The target is the transcriptional antiterminator BglG from Thermoanaerobacteraceae, possibly a single domain of it.

Target sequence: MIFNQEISALYKDDYKIALKAIDIISGRLNIKLPEDEAGFIALHLHAAFENSGVSVTMKNTRLVSELVKNIEDMIDRKIETDSIDYLRLITHLKFAIDRIERGMPISNELLVPIKRKFKKAYKIATNVAKLIGNSLDKDVPEDEIGYLAIHIQRLIND

Starting minibinder sequence: MTEKEATIEAFRELIDWLRARIRSGEGISRERAENAIRGLEILIEDVRESPGFSLREVLRARLQ

Folding the sequences together gives this model.
């Protein structure tokens, strides 16, 4: 496993606490624990914060990683994982997943202009939304697709 | 000290560290620290209730 890169970016404070935990445990047991264990500890801490369970948190973290790869393929651009573009993208994807899971729709009054003006980004966002909907077993409202398209269009313009 | 006991003590030490951070106001928000403490308390119970001990297994037990 694992998605330590995504975890350290998405759940930064929990990851820092988890690294401290690994340091303490390693010292007490006089062993060196794999870095993956910090990722798992961080998921437990974040799941407690979201009241959502560890398996859901892991599934959604995996989903974010897969979405980034699919976006990279569709825009024909690699996004450096230490870049501000990466942090903005994974954070936005995570928030979209959270809203969709909770059934808390976003309003997007710019949907019609977005669909008209950013056709390529909207097509990519539709594919991203399909992947989210399949993973979460939920319908993704069109306003969410439009909101995703804004962020994808920014990546295309850069 | 058993590996189980050492792990529980390590999590308790981290809880104390987080409580000190809340009092000082340094580095981490009260809300984040309080939520981390809650998560560590859940982990302590998972470790305590593990029939055999493996931190690796405890951390993965709730993943399905």
């Amino acid at each position: 496993m694992i998605f330590n890169q995504e975890i350290s970016a998405l759940y930064k404070d929990d990851y820092k606490i988890a690294l401290k935990a690994i340091d303490i445990i390693s010292g007490r047991l006089n062993i060196k624990l794999p870095e993956d264990e910090a990722g798992f500890i961080a998921l437990h801490l974040h799941a407690a914060f979201e009241n959502s369970g560890v398996s859901v948190t892991m599934k959604n973290t995996r989903l974010v990683s897969e979405l980034v790869k699919n976006i990279e393929d569709m825009i024909d651009r690699k996004i450096e994982t230490d870049s501000i573009d990466y942090l903005r993208l994974i954070t936005h994807l995570k928030f979209a997943i959270d809203r969709i899971e909770r059934g808390m729709p976003i309003s997007n009054e710019l949907l019609v202009p977005i669909k008209r003006k950013f056709k390529k980004a909207y097509k990519i966002a539709t594919n991203v939304a399909k992947l989210i909907g399949n993973s979460l077993d939920k319908d993704v409202p069109e306003d969410e697709i439009g909101y995703l398209a804004i962020h994808i269009q920014r990546l295309i313009n850069d | 000290m058993t590996e189980k006991e050492a792990t529980i003590e390590a999590f308790r030490e981290l809880i104390d560290w987080l409580r000190a951070r809340i009092r000082s106001g340094e580095g981490i928000s009260r809300e984040r620290a309080e939520n981390a403490i809650r998560g560590l308390e859940i982990l302590i119970e998972d470790v305590r209730e593990s029939p055999g001990f493996s931190l690796r297994e405890v951390l993965r037990a709730r993943l399905q």

All structures and binding effects described here were predicted by computation, not measured.

The first candidate changed the binder's A to Q at position 6 and G to A at position 39. A6, in helix 1, rested on target L29, while G39, in helix 2, grazed target L45 and A48. It ranked lower, so the starting design remained the running best. Q6 still met L29 and A39 reached target F49, but the binder shifted, and its E3 and A10 lost their packing.

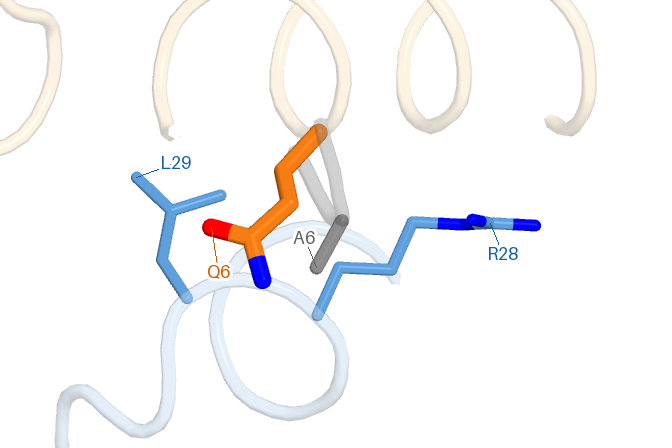
A to Q at binder position 6 near target R28 and L29, with the old side chain gray, the new one orange and target residues blue. These views use one predicted model apiece and draw its polar contacts as dashes; only those that persist from model to model count as bonds in the text.

Next came E to L at position 9 and F to Y at position 11, both in helix 1. E9 skimmed target R28, and F11 lay against target A21 and I25. The modelled interaction got much weaker. In a shifted pose, L9 packed against R28, while Y11 left its patch and only brushed target H44. A hydroxyl may suit that nonpolar patch poorly, though neither mutation was tested alone.

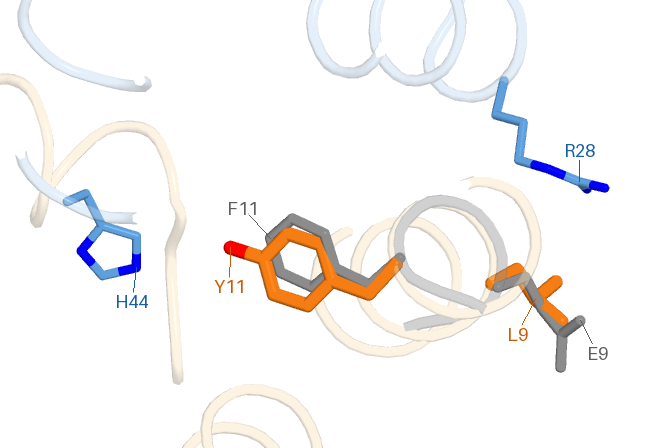
The mutations at positions 9 and 11 near target R28 and H44, with the old binder laid onto the new pose.

In helix 3, the binder's R60 formed a salt bridge with target E37 and leaned on target F40. Changing R to G at position 60 was computed to be strongly unfavorable. Glycine kept no steady contact, so the likely cost was the lost charge pairing and packing, perhaps along with a less stable helix.

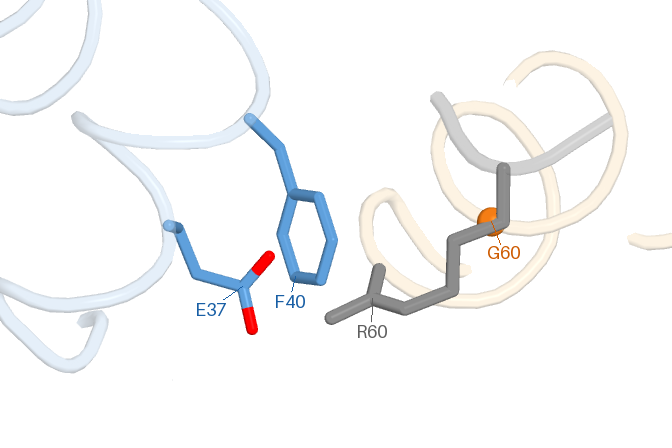
R to G at position 60, beside target E37 and F40.

The following candidate paired A to Y at position 36 with L to Q at position 63. A36 lay just within reach of target I17 and L45, and L63 nestled against target F40, V54 and M58. This was a far poorer predicted binder, and no reliable bound arrangement emerged. The tyrosine may have been too bulky, or the glutamine too polar for its hydrophobic surroundings.

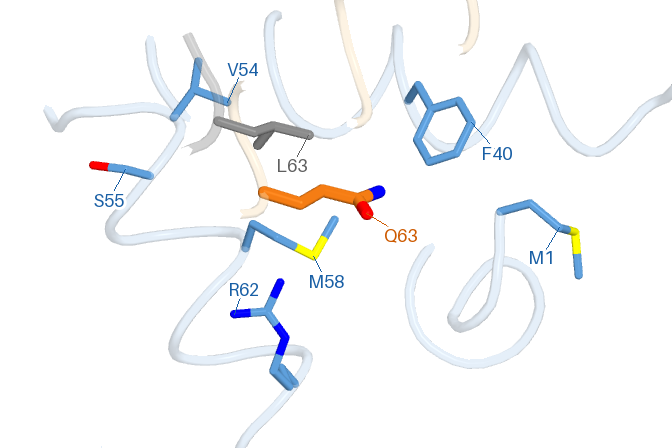
L to Q at position 63, with target residues including F40, V54 and M58.

Back in helix 1, the binder's W17 lay along target K20. With W to E at position 17, the predicted effect was about neutral, and the mutation was not kept. Glutamate preserved the packing and added a salt bridge to K20, but the binder's R21 now sat near that lysine, and repulsion may have offset the gain.

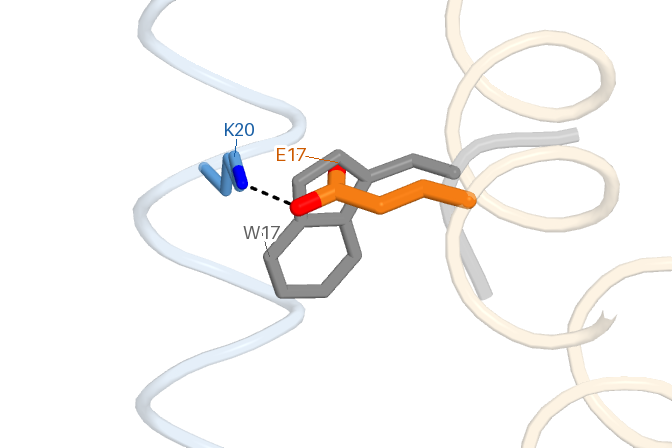
W to E at position 17, next to target K20.

Then came N to A at position 35, where the helix 2 asparagine touched target F49. The candidate ranked higher and became the running best. Alanine held the same contact, and the binder's R32 gained packing with target D13, although its L59 lost a backbone hydrogen bond to target H44. A small, nonpolar, helix-friendly residue plausibly suited the aromatic ring better than an amide did.

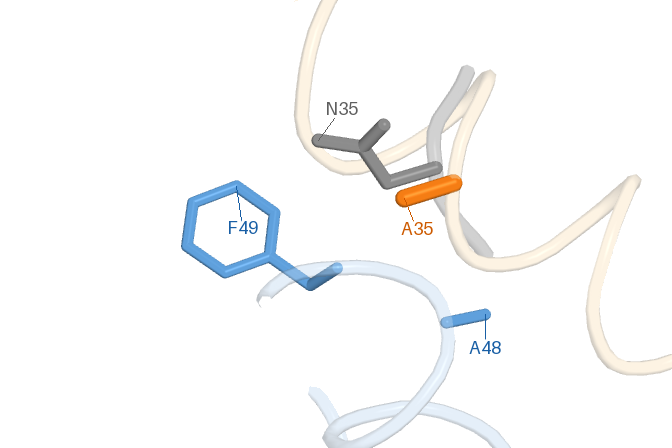
N to A at position 35, near target A48 and F49.

On that background, G to A at position 39 was combined with L to A at position 63. G39 made glancing contact with target H44, L45 and A48, and L63 covered target F40, V54 and M58. The modelled interaction got stronger, and both mutations were carried forward. A39 settled on L45, A63 retained F40 and M58, and the binder's R32 and A35 added packing. Helix 2 may have seated more snugly, but the credit belongs to the pair.

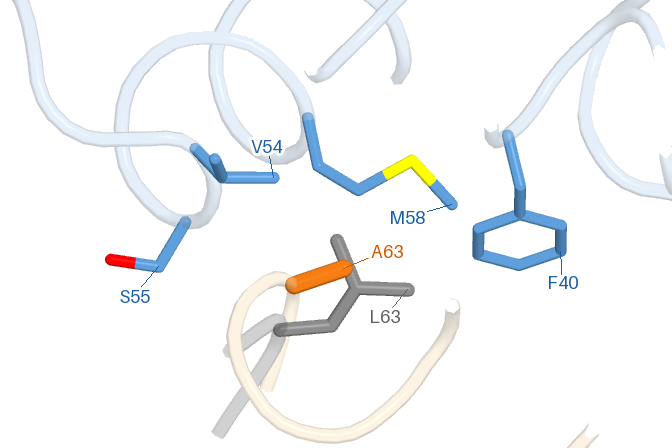
L to A at position 63, among target F40, V54, S55 and M58.

Now consider E to R at position 13 with R to M at position 32. The binder's E13 touched target I24 and paired with target R28. Its R32 formed salt bridges with target D13 and D14 and packed on target I17 and F49. The predicted effect was strongly negative. R13 put a positive charge beside R28, while M32 still touched D13 and F49 but could form no salt bridge. Poorer charge matching was the likely cause.

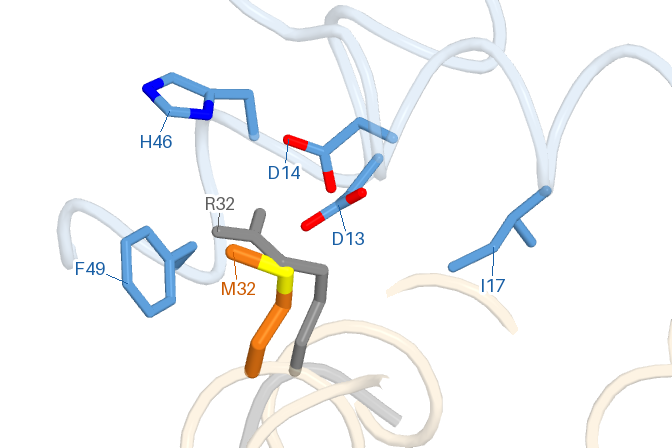
R to M at position 32, with target D13, D14, I17, H46 and F49.

Helix 2 then received A to L at position 35 and L to N at position 40. A35 sat against target A48 and F49, and L40 lightly touched target L45. The result ranked far lower. The binder moved, L35 kept only F49, and N40 had no stable partner. Crowding at 35 or lost hydrophobic character at 40 could each have contributed.

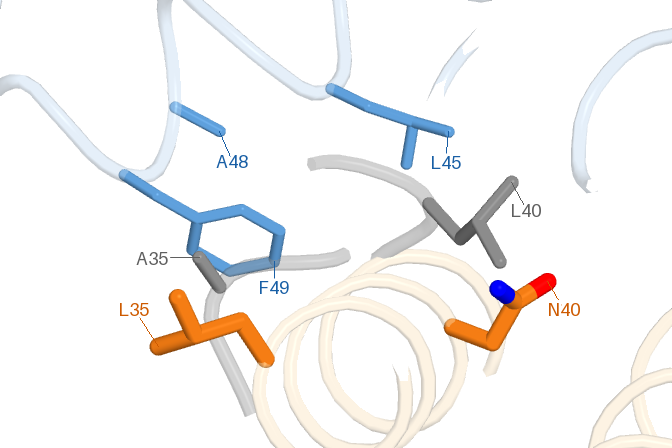
The mutations at positions 35 and 40, facing target L45, A48 and F49.

Another candidate revisited A to Q at position 6, together with A to G at position 10. A6 contacted target L29, and A10 contacted target I24 and I25. It was a better predicted binder and took over as the running best. Q6 packed on target R28 and L29 and hydrogen-bonded to R28, while G10 only skimmed the surface. Removing a methyl group may have let the glutamine reach its partner. Notice that Q6 and A39, unfavorable together earlier, were now both in place, so context evidently mattered.

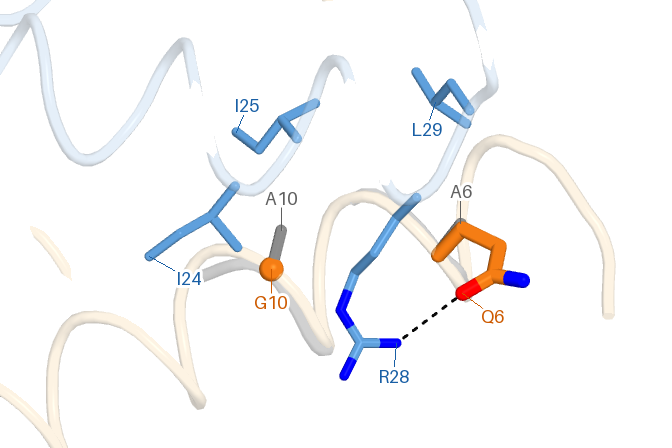
The mutations at positions 6 and 10, along target I24, I25, R28 and L29.

The binder's A36 had only marginal contact with target I17 and L45. On its own, A to I at position 36 was computed to be unfavorable. Isoleucine packed against both, but the binder's I28 and R32 came off I17, and its A35 came off target A48. The larger side chain probably pushed its neighbors away, a reading that also fits the earlier tyrosine.

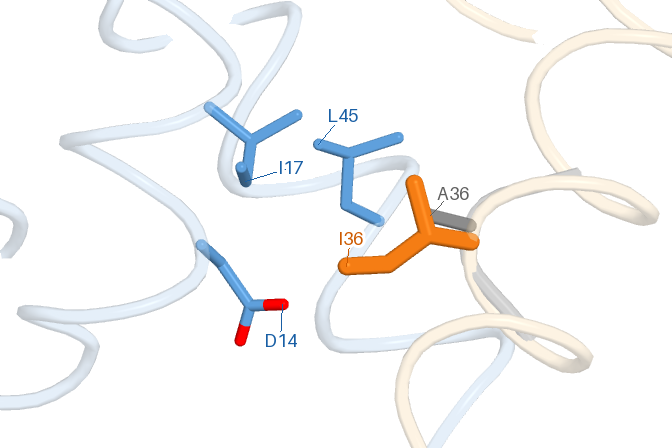
A to I at position 36, near target D14, I17 and L45.

At the C-terminus, the mutations were R to W at position 62 and Q to Y at position 64. R62 rested on target V54 and shared a backbone hydrogen bond with target S55, which Q64 brushed. The modelled interaction became far weaker. The pose changed, leaving W62 scarcely touching target H44 and Y64 without a lasting contact. The end of helix 3 had apparently lost its foothold.

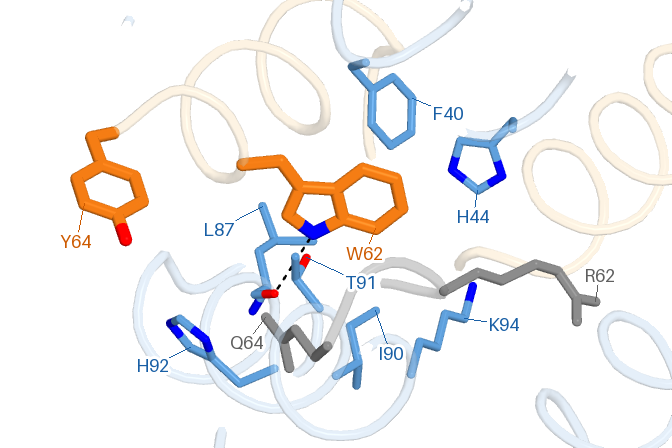
The mutations at positions 62 and 64, with target residues including F40 and H44 and the old binder laid onto the new pose.

Next were E to A at position 13 and E to R at position 31. E13 had its contacts with target I24 and R28, and E31, in helix 2, touched target F49. The ranking was essentially unchanged, and the running best stayed. A13 gave up the salt bridge, while R31 kept the F49 packing and hydrogen-bonded to that residue's backbone. Either the effects cancelled or neither mattered much.

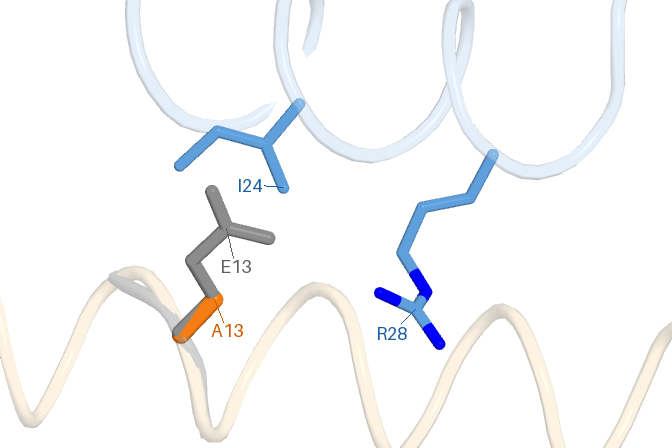
E to A at position 13, beside target I24 and R28.

R to F at position 38 was then tried with L to M at position 59. R38, in helix 2, hydrogen-bonded to the backbone of target A48, and L59, in helix 3, fitted among target E37, F40, I41 and H44. The candidate was a much poorer predicted binder. Methionine kept those partners, but F38 could not supply the hydrogen bond, and the binder's R60 lost its salt bridge to E37. Those polar losses may explain the drop.

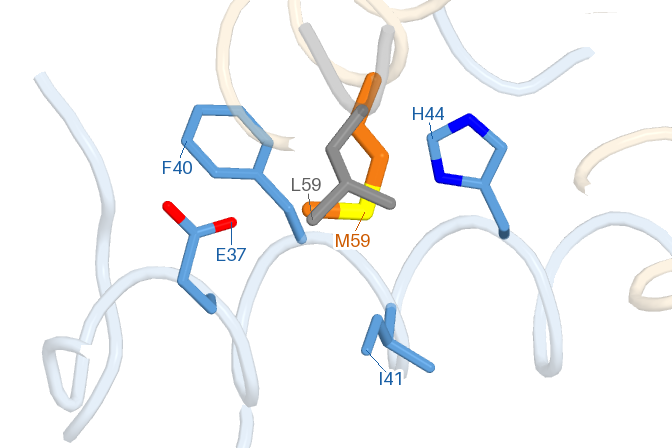
L to M at position 59, among target E37, F40, I41 and H44.

Another pair was Q to L at position 6 and L to Q at position 59. Q6 hydrogen-bonded to target R28 and packed on it and L29, while L59 occupied its site around target F40 and I41. Together they were computed to be highly unfavorable. L6 kept the packing without the hydrogen bond, Q59 held only F40, and the binder's R62 let go of target V54 and S55. A polar amide probably filled the leucine's site badly, though position 6 may share the blame.

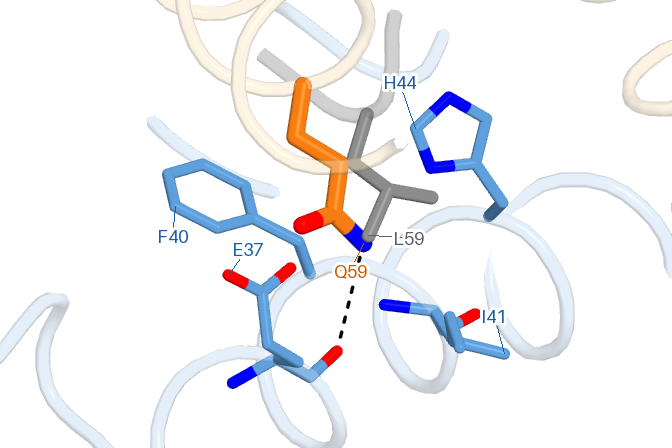
L to Q at position 59, with target E37, F40, I41 and H44.

R to W at position 62 was also tested alone, replacing the arginine that met target V54 and S55. It ranked far below the running best. Tryptophan landed on a different patch, target A21, I41 and L45, while the binder's R32 lost its salt bridge to target D13. The ring seems to have drawn the binder out of register, and this mutation could account for the earlier drop with Y64.

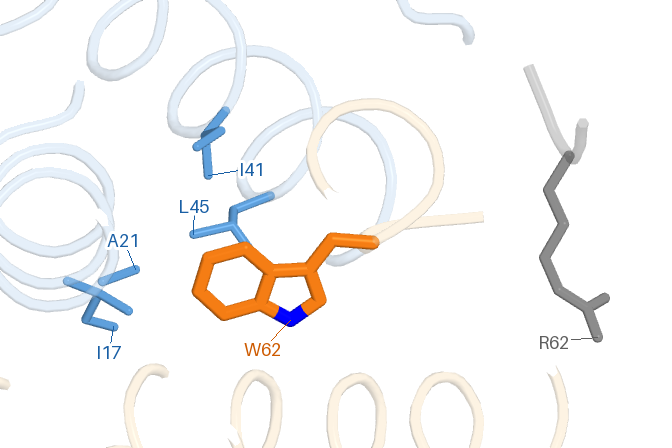
R to W at position 62 near target I17, A21, I41 and L45, with the old binder laid onto the new pose.

The binder's G10 hovered by target I24, I25 and R28. For G to Y at position 10, the predicted effect was large and negative. Tyrosine packed on all of these and on target L29, but the binder's Q6 lost R28 and its E3 lost L29. The ring likely wedged the start of helix 1 away from the target.

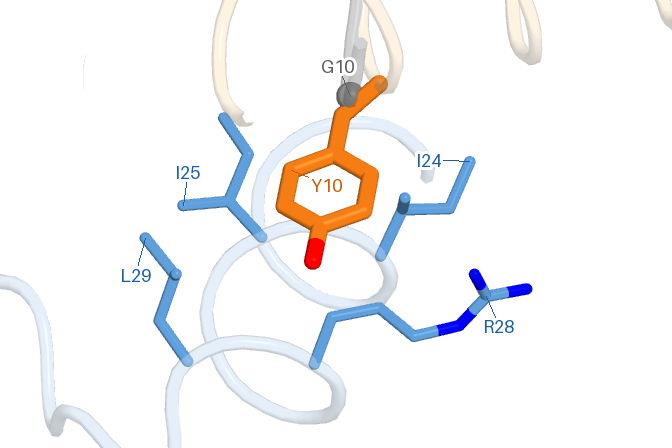
G to Y at position 10, against target I24, I25, R28 and L29.

F to Y at position 11 was also combined with R to M at position 32. F11 touched target I25, and R32 bridged to target D13 and D14 while packing on I17 and F49. The modelled interaction got much weaker. Y11 stayed on I25, but M32 lost the salt bridges and I17, and the binder's R60 parted from target E37. The missing charge was a plausible cause, although the added hydroxyl could not be cleared.

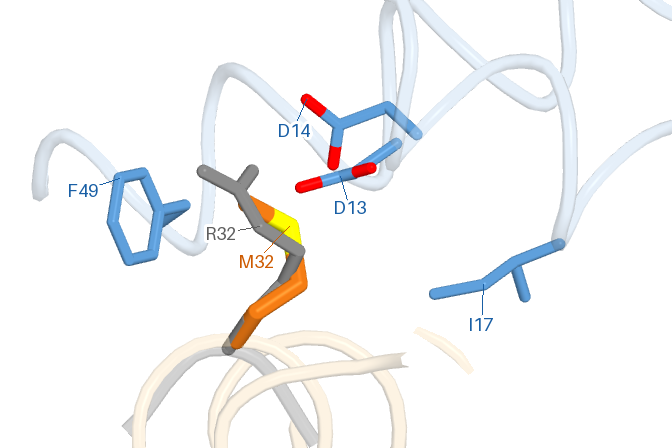
R to M at position 32, near target D13, D14, I17 and F49.

The best design overall carried A to Q at position 6, A to G at 10, N to A at 35, G to A at 39 and L to A at 63. It ranked far higher than the start, with a confidently predicted interface.

Final sequence: MTEKEQTIEGFRELIDWLRARIRSGEGISRERAEAAIRALEILIEDVRESPGFSLREVLRARAQ

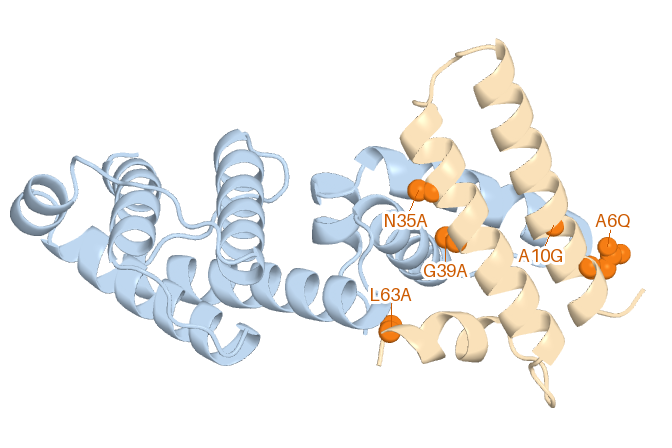
The final complex, with the target pale blue, the binder pale orange and side chains that differ from the start as orange spheres.

So what did this target want? The predictions favored arginine at binder position 60, facing target E37, and, on evidence from paired mutations, at 32, facing target D13 and D14. They favored keeping R62 by target V54 and S55, and probably Q6 and R38 as hydrogen-bond partners for target R28 and A48. Nonpolar packing came from the binder's F11 on target I25, L14 around target A21, L40 on target L45, and L59 around target F40 and I41, although L14 was never varied.

Where the binder lay close to the target, the predictions preferred small residues: glycine at 10 and alanine at 35, 36, 39 and 63. Positions 13, 17 and 31 appeared more tolerant. The changes to avoid were bulk at 10 or 36, tryptophan at 62, loss of the arginines facing acidic residues and, more tentatively, polar side chains at 11, 40, 59 or 63. A larger side chain often gained contacts of its own while costing its neighbors theirs.